Client: The target is a surface antigen domain-containing protein from Rhodobium: MTIRHHPFATALLVAASLGLAGCSGEPDEDDMEEALRRDPMMSRLAEVTANQPVPQGRETTAEAYLDSLSVNKSGCAEARGAPGYVCDFKMTIGTNRSNMRSDRPGKGRFFQADDGWTYQEMR

The starting design is an 87-residue minibinder: MDPFKELQAGIAAFIFELMQFMKEYGPEAVENDEELQRIIREFNRLQQEIIENPGDEERVEELLDEMEDVMKRLKEVLERKKREYEQ

Folding the sequences together gives this model.
Amino acid sequence: MTIRHHPFATALLVAASLGLAGCSGEPDEDDMEEALRRDPMMSRLAEVTANQPVPQGRETTAEAYLDSLSVNKSGCAEARGAPGYVCDFKMTIGTNRSNMRSDRPGKGRFFQADDGWTYQEMR
Amino acid sequence: MDPFKELQAGIAAFIFELMQFMKEYGPEAVENDEELQRIIREFNRLQQEIIENPGDEERVEELLDEMEDVMKRLKEVLERKKREYEQ
């Protein structure tokens, strides 16, 4: 197993020993963020935002526009008739400026697929 | 926060609000609405001015404050139009 060396690698090992790594079933907020970043609407948001003009000498990727995304988990329940969990959450995109934030409630099924946590919106 | 990163996050939030509205009411609800188009043009103008003058920290901060006001107006207008659609 290749360990990605990042300034936080030591903290990850300590977190694992403290049981901060979740069980393999229910997603945590980081797992939910991973899944939401790949959601077609969020991918489209990143693409549209990345096509905006940038200052000379600045470079960015579509993924970087989602750096302000955060997820607050409200709760999960095992999905019925399908793998994974149906979770309620709040998604936030934006800045520290209160009126330049977009807060949205969300609900959907989170499940592990071959390429990681995946989200399917309900409704 | 780096002013460019702040701009990126603000653009993402602005577009996300519009995308959510269009998802519920269709793209024509924005394309054919003069009030929303005016707000979009104002946001774009402020964005362009930041891009053209990124090193003037005081001016960039003023422009980000103005963009926040535009975003507030967007949210208020979108809320009113949602109520009109639901009547």
């Amino acid at each position: 197993m290749t360990i990605r060396h990042h300034p936080f690698a030591t903290a990850l090992l300590v977190a694992a020993s403290l049981g901060l790594a979740g069980c393999s079933g229910e997603p945590d907020e980081d797992d939910m963020e991973e899944a939401l970043r790949r959601d077609p609407m969020m991918s489209r948001l990143a693409e549209v935002t990345a096509n905006q003009p940038v200052p000379q000498g600045r470079e960015t990727t579509a993924e970087a526009y989602l750096d302000s995304l955060s997820v607050n988990k409200s709760g999960c329940a095992e999905a019925r008739g399908a793998p994974g969990y149906v979770c309620d959450f709040k998604m936030t995109i934006g800045t520290n400026r209160s009126n330049m934030r977009s807060d949205r409630p969300g609900k959907g099924r989170f499940f592990q697929a071959d390429d990681g946590w995946t989200y399917q919106e309900m409704r | 926060m780096d002013p460019f990163k702040e701009l990126q996050a603000g653009i993402a939030a602005f577009i996300f609000e519009l995308m959510q509205f269009m998802k519920e009411y269709g793209p024509e609800a924005v394309e054919n609405d003069e009030e929303l188009q005016r707000i979009i043009r104002e946001f774009n103008r402020l964005q362009q001015e930041i891009i053209e003058n990124p090193g003037d920290e005081e001016r960039v901060e003023e422009l980000l404050d103005e963009m926040e006001d535009v975003m507030k107006r967007l949210k208020e207008v979108l809320e009113r139009k949602k109520r009109e659609y639901e009547q």

What is the site like?

Consultant: Binder helix 1 lies across a hydrophobic patch formed by target Met41, Met42, Leu45, Tyr65, Met91 and Ile93. Helix 3 meets the target's Pro53–Pro55 loop, and helix 4 its Arg97–Arg101 loop. All structures and mutation effects here come from computer predictions, with nothing measured.

Client: After p.Ala13Gly/p.Glu17Arg/p.Pro54Lys/p.Glu68Arg, does the binder bind more or less avidly?

Consultant: Much less avidly, the prediction suggests, and no reliable pose emerges. Binder Glu17 and Glu68 originally pair with target Arg104 and Arg97, so reversing their charges plausibly brings repulsion.

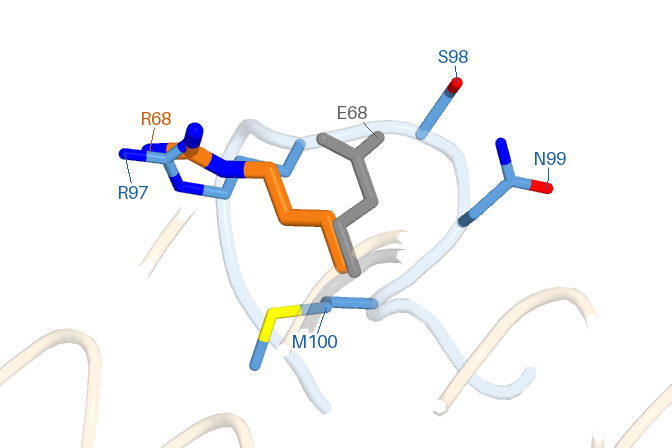
p.Glu68Arg overlaid on the earlier pose near target Arg97–Met100, with the old side chain gray, the new orange and target residues blue. These views use one predicted model apiece and draw its polar contacts as dashes; the text follows the consensus of the predictions, so the two can differ.

Client: Does binding get worse or better with p.Asp2Tyr/p.Phe4Tyr/p.Gln48Trp/p.Pro54Val?

Consultant: Far worse, as modelled. Binder Trp48 gains packing against target Pro53, but position 2 gives up its salt bridge to target Arg58, and positions 4 and 54 both let go of target Pro55.

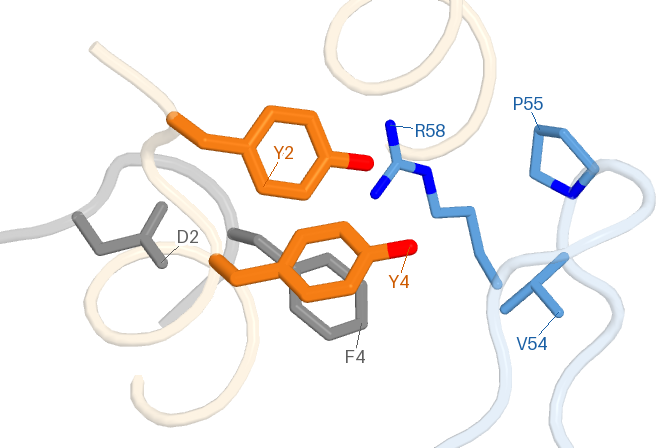
p.Phe4Tyr and p.Asp2Tyr beside target Val54, Pro55 and Arg58.

Client: Does p.Gly10His/p.Ala12Glu/p.Gln47His/p.Leu64Gln enhance binding?

Consultant: No, predicted binding falls sharply, with no dependable placement. All the original residues only graze the target. Binder position 12 faces target Leu45 and Ile93, where burying a charge could be costly.

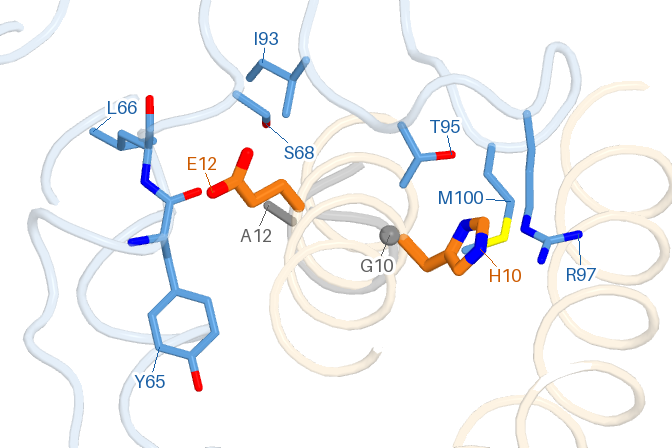
p.Ala12Glu and p.Gly10His overlaid on the earlier pose near target Tyr65, Ile93 and Met100.

Client: Is p.Gln8Glu/p.Ile15Thr/p.Gln20Leu/p.Lys72Gln predicted to improve on the current lead?

Consultant: No, it is roughly equal, so the starting design stays. Binder Glu8 preserves the hydrogen bond to target Thr60, and Gln72 still touches target Asn99. Binder Thr15 trades target Val48 for Thr49, while Leu20 keeps target Arg104 but loses Met41.

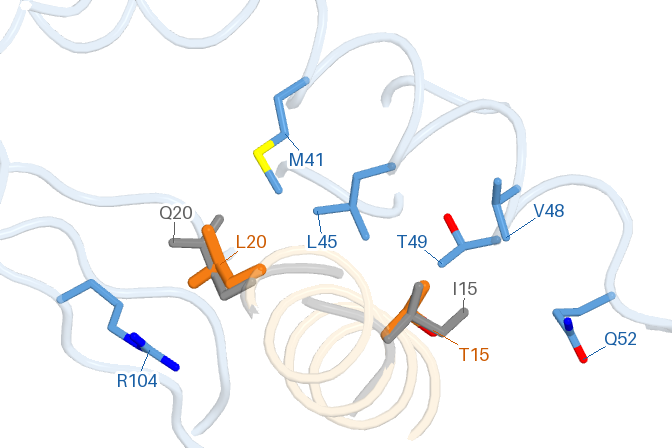
p.Ile15Thr and p.Gln20Leu with target Leu45, Thr49 and Arg104.

Client: Suppose p.Glu17Asp/p.Lys23Met/p.Glu68Lys/p.Lys72Gln were introduced. What would happen?

Consultant: Predicted binding would weaken greatly, and the pose shifts. The binder loses salt bridges from position 68 to target Arg97 and from position 23 to target Glu121. The shorter Asp17 still pairs with target Arg104 but misses Ser102. Gln72 also appears in the neutral variant, making it a less likely culprit.

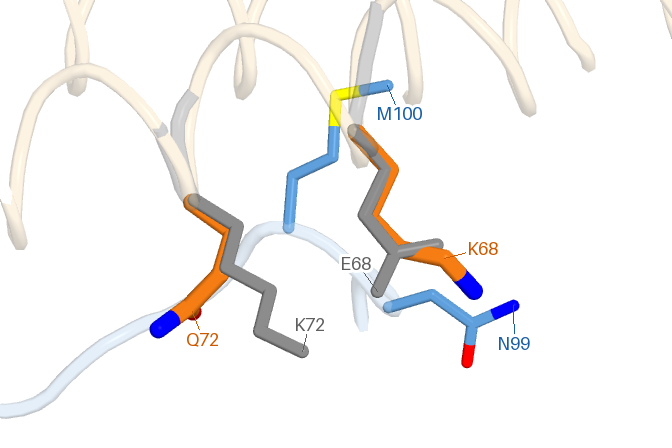
p.Glu68Lys and p.Lys72Gln near target Asn99 and Met100, with the old binder overlaid on the new pose.

Client: State whether p.Phe16Trp/p.Glu17Arg/p.Gln20Asp/p.Lys23Glu is favourable or unfavourable.

Consultant: Strongly unfavourable in the prediction. Binder Trp16 touches more of the target's strands, and Asp20 takes over the pairing with target Arg104 from position 17. However, Glu23 abandons target Met41 and Glu121. Broader contact alone evidently guarantees nothing.

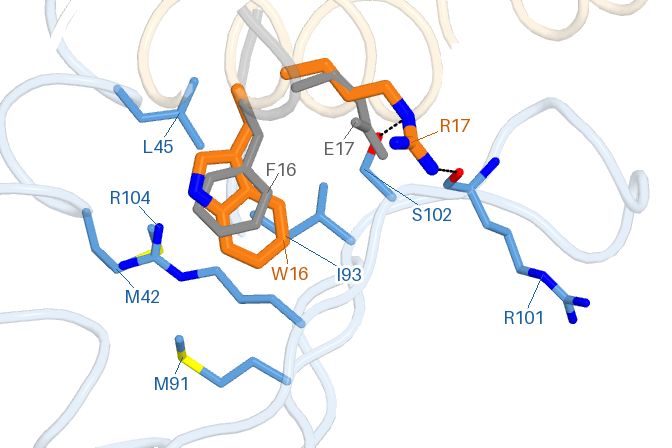
p.Phe16Trp and p.Glu17Arg among target Met91, Ile93, Ser102 and Arg104.

Client: After p.Glu6Ile/p.Ala12Asn/p.Ile15Ser/p.Lys75Arg, is binding more or less avid?

Consultant: Far less avid, by prediction. Binder Asn12 adds hydrogen bonds to target Thr49 and Ser68, and Arg75 to target Asn99. But Ile6 cannot pair with target Arg97, and Ser15 scarcely reaches target Leu45. The new bonds may not repay the cost of stripping water from polar groups.

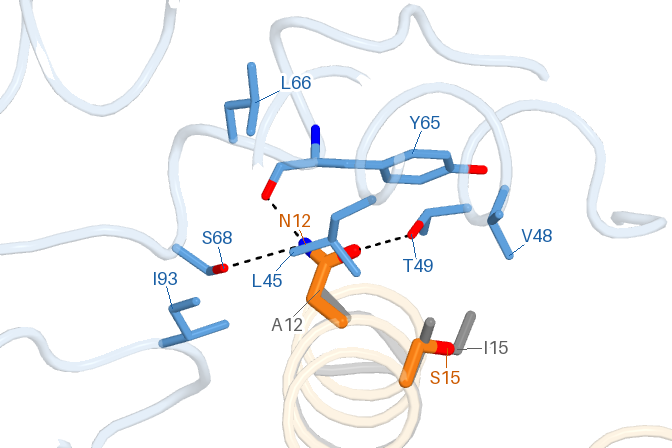
p.Ala12Asn and p.Ile15Ser facing target Leu45, Thr49 and Ser68.

Client: Is binding worse or better with p.Phe4Tyr/p.Ala9Pro/p.Met71Arg/p.Lys72Leu?

Consultant: Much worse, the model suggests, with no trustworthy pose. Proline probably disrupts binder helix 1 where Ala9 meets target Gly94, and Arg71 puts a charge where methionine rests on target Met100. Neither effect is isolated.

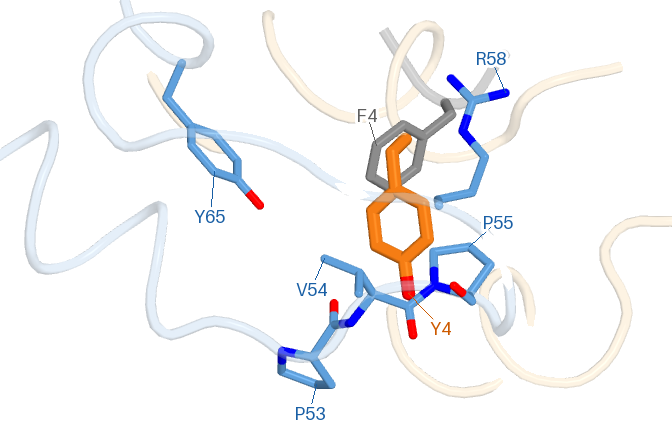
p.Phe4Tyr overlaid on the earlier pose beside target Pro55 and Arg58.

Client: Does p.Glu6Leu/p.Phe16Tyr/p.Met19Val/p.Lys72Phe enhance binding?

Consultant: No, it reduces predicted binding. Binder Tyr16 keeps the phenylalanine's contacts, but the shorter Val19 only brushes target Met41 and Leu45. Binder Leu6 leaves target Arg97 for Met100, and Phe72 drifts off target Asn99.

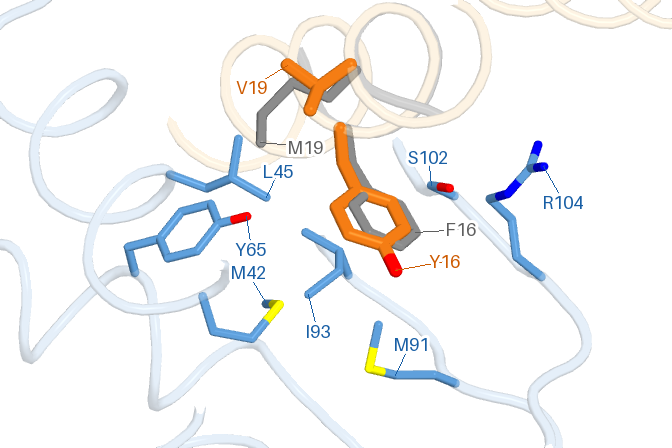
p.Phe16Tyr and p.Met19Val near target Met42, Leu45 and Met91.

Client: Would p.Glu17Gln/p.Gln20Val/p.Asp65Trp/p.Met71Ile improve on the current lead?

Consultant: No, it is a large predicted step backward. Removing the charges at binder positions 17 and 65 ends their salt bridges to target Arg104 and Arg97. Binder Val20 hardly reaches the target, and Ile71 loses target Met100.

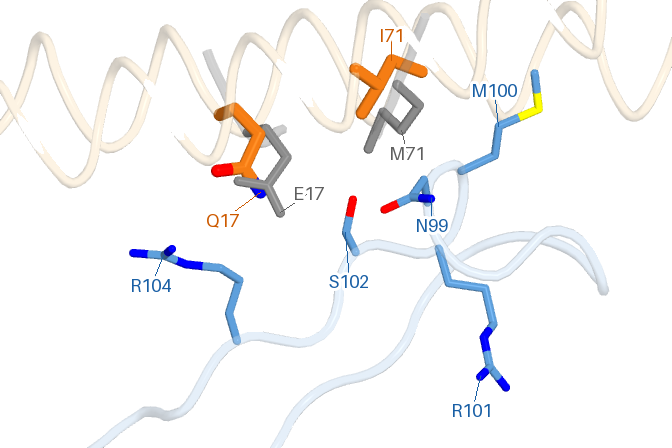
p.Met71Ile and p.Glu17Gln beside target Met100, Ser102 and Arg104.

Client: Suppose we introduce p.Leu7Phe/p.Ala9Phe/p.Ala12Leu/p.Ile15Asn. What happens?

Consultant: Predicted binding improves, and this becomes the current lead. Binder Phe7 reaches target Val54 and Pro55, where leucine had no lasting contact. Phe9 extends beyond target Gly94 to Tyr65, Ser68 and Thr95. Leu12 settles against target Leu45, Thr49, Tyr65 and Ile93, which alanine only skims. Asn15 swaps hydrophobic packing for hydrogen bonds to target Thr49 and Gln52. The mutations probably fill spare room while satisfying a polar rim, though their individual shares are unknown.

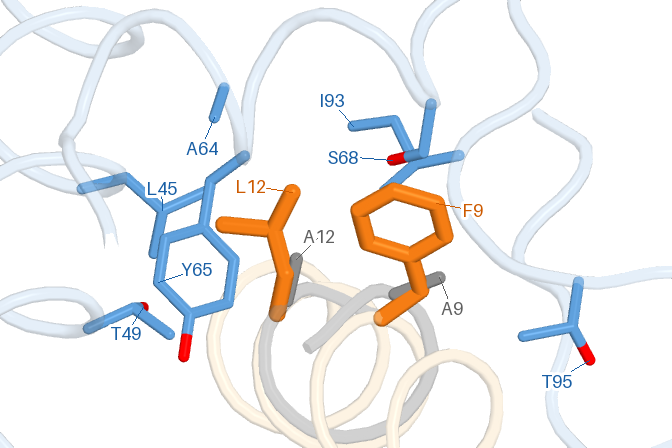
p.Ala9Phe and p.Ala12Leu against target Leu45, Tyr65, Ile93 and Thr95.

Client: Is p.Asp2Ser/p.Gln8Phe/p.Gly10Asn/p.Met19Lys favourable or unfavourable?

Consultant: Very unfavourable as computed, without a credible pose. Binder Ser2 cannot form the salt bridge to target Arg58, and Phe8 cannot reproduce glutamine's hydrogen bonds to target Tyr65 and the Arg58 backbone. Lys19 also brings charge toward target Met41 and Leu45.

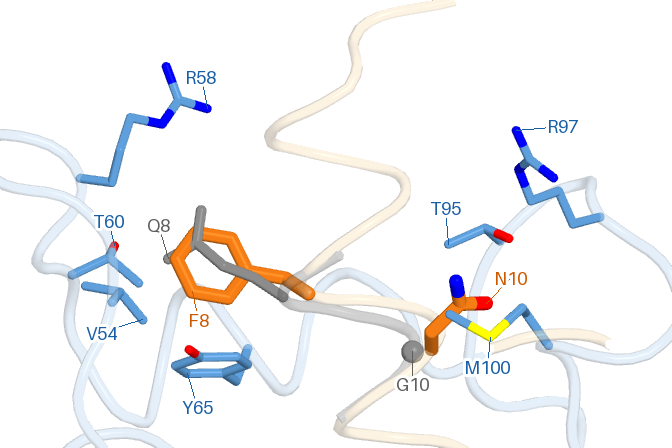
p.Gln8Phe and p.Gly10Asn overlaid on the earlier pose near target Arg58, Tyr65 and Met100.

Client: After p.Gln8Asn/p.Ile11Gln/p.Gln20Met/p.Met71Phe, is binding more or less avid?

Consultant: More avid, the prediction indicates, so these mutations join the current lead. Binder Asn8 keeps the bond to the target's Arg58 backbone and bonds to Thr60 instead of Tyr65. Gln11 trades packing on target Thr49 for a hydrogen bond to the Pro53 backbone. Met20 stays against target Arg104, while Phe71 covers target Asn99, Met100 and now Arg101. Amides plausibly suit the exposed loop backbone, but the gain belongs to the whole set.

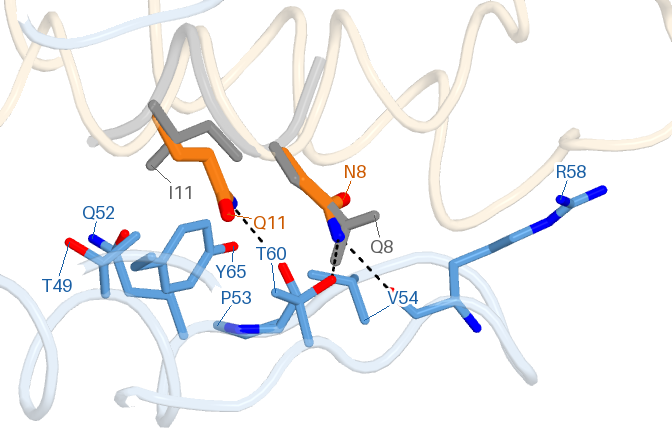
p.Gln8Asn and p.Ile11Gln with target Pro53, Arg58, Thr60 and Tyr65.

Client: Does binding get worse or better with p.Phe4Asn/p.Phe9Ala/p.Met19Phe/p.Glu68Phe?

Consultant: Far worse, as predicted. Returning binder position 9 to alanine vacates the space by target Tyr65 and Thr95. Binder Asn4 bonds to target Arg58 but loses Pro55, Phe19 leaves target Met41, and Phe68 forfeits the hydrogen bond to target Asn99.

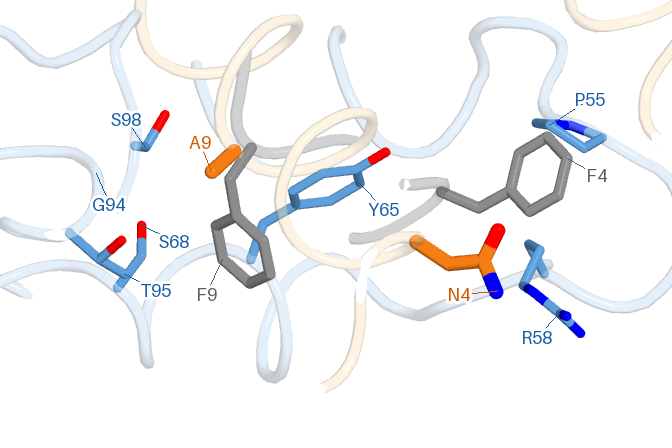
p.Phe9Ala and p.Phe4Asn near target Pro55, Arg58, Tyr65 and Thr95.

Client: Does p.Phe4Ile/p.Asn15Tyr/p.Met19Gln/p.Ile51Val enhance binding?

Consultant: No, modelled binding declines. Binder Tyr15 bonds to target Gln52 but no longer Thr49, Val51 falls short of target Pro55, and Gln11 loses its backbone partner. Ile4 and Gln19 keep their neighbours, although a polar amide may suit target Met41 and Leu45 less well.

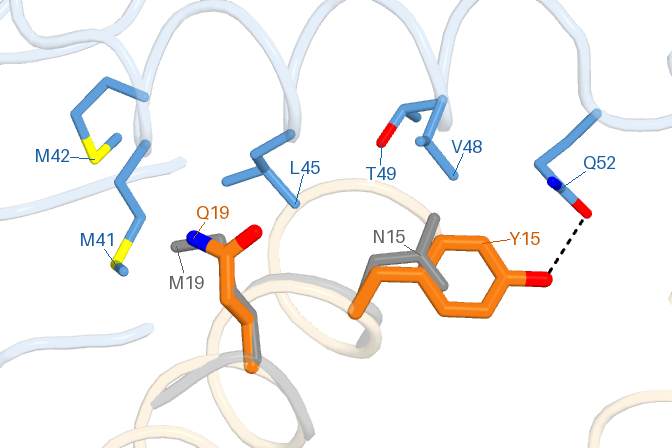
p.Asn15Tyr and p.Met19Gln beside target Met41, Leu45, Thr49 and Gln52.

Client: Is p.Asn8Arg/p.Leu12Met/p.Ala13Ser/p.Glu68Phe predicted to improve on the current lead?

Consultant: No, it is a step backward. Binder Met12 retains leucine's contacts, and Ser13 bonds to the target backbone at Ile93 and Met100. But Arg8 loses the bonds to target Arg58 and Thr60, Phe68 loses that to target Asn99, and binder Glu17 no longer pairs with target Arg104.

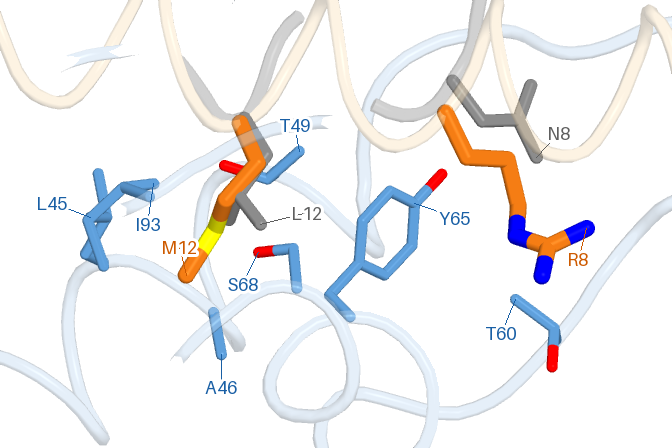
p.Leu12Met and p.Asn8Arg among target Leu45, Thr60, Tyr65 and Ile93.

Client: Suppose p.Glu6Ser/p.Phe7Pro/p.Gln11Ile/p.Leu12Tyr were introduced. What then?

Consultant: Binding is expected to weaken greatly. Binder Tyr12 leaves target Leu45 and Ile93 for Thr60 and Ala64, perhaps because it is too large. Pro7 loses target Val54 and Pro55 and may distort the helix. Ile11 cannot bond to the target's Pro53 backbone, and Ser6 loses target Met100.

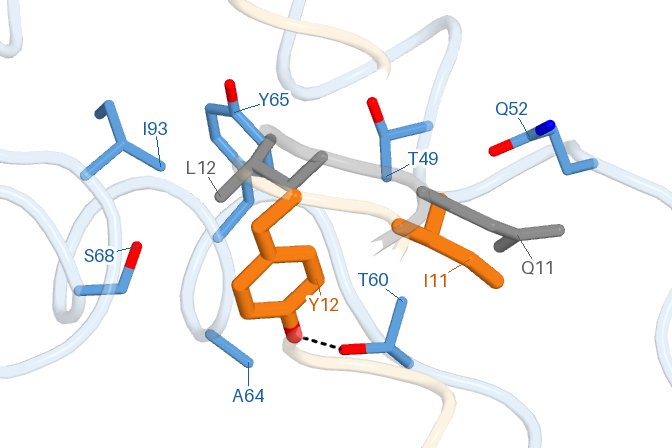
p.Leu12Tyr and p.Gln11Ile near target Thr49, Thr60, Ala64 and Tyr65.

Client: Which design is best overall?

Consultant: The one carrying p.Leu7Phe/p.Gln8Asn/p.Ala9Phe/p.Ile11Gln/p.Ala12Leu/p.Ile15Asn/p.Gln20Met/p.Met71Phe. It is predicted to bind far better than the start, with a confidently modelled interface.

Its sequence is: MDPFKEFNFGQLAFNFELMMFMKEYGPEAVENDEELQRIIREFNRLQQEIIENPGDEERVEELLDEMEDVFKRLKEVLERKKREYEQ

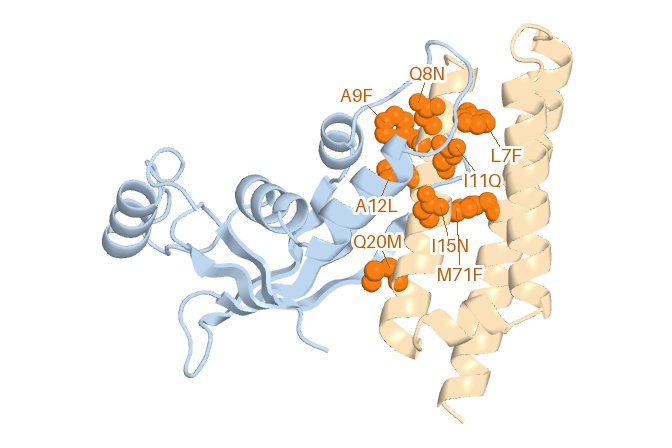
The final complex, with the target pale blue, the binder pale orange and side chains differing from the start as orange spheres.

Client: What does this target want from a binder?

Consultant: The predictions favour a hydrophobic core on binder helix 1: Leu12, Phe16 and Met19 over the target patch around Leu45, with Phe9 against target Tyr65. Binder Phe4, Phe7 and Ile51 cover the target's Pro55 loop, while Phe71 covers target Met100.

Around that core, they favour amides at binder positions 8, 11 and 15, bonding to target Thr60, Thr49, Gln52 and the loop backbone. They also favour keeping binder Asp2, Glu17 and Lys23 opposite target Arg58, Arg104 and Glu121, and binder Glu68 beside target Asn99.

They disfavour charge reversals at those positions, prolines within helix 1, polar or oversized residues at binder position 12, and replacing Met19. Because mutations always come in groups, these preferences are inferences from recurring patterns.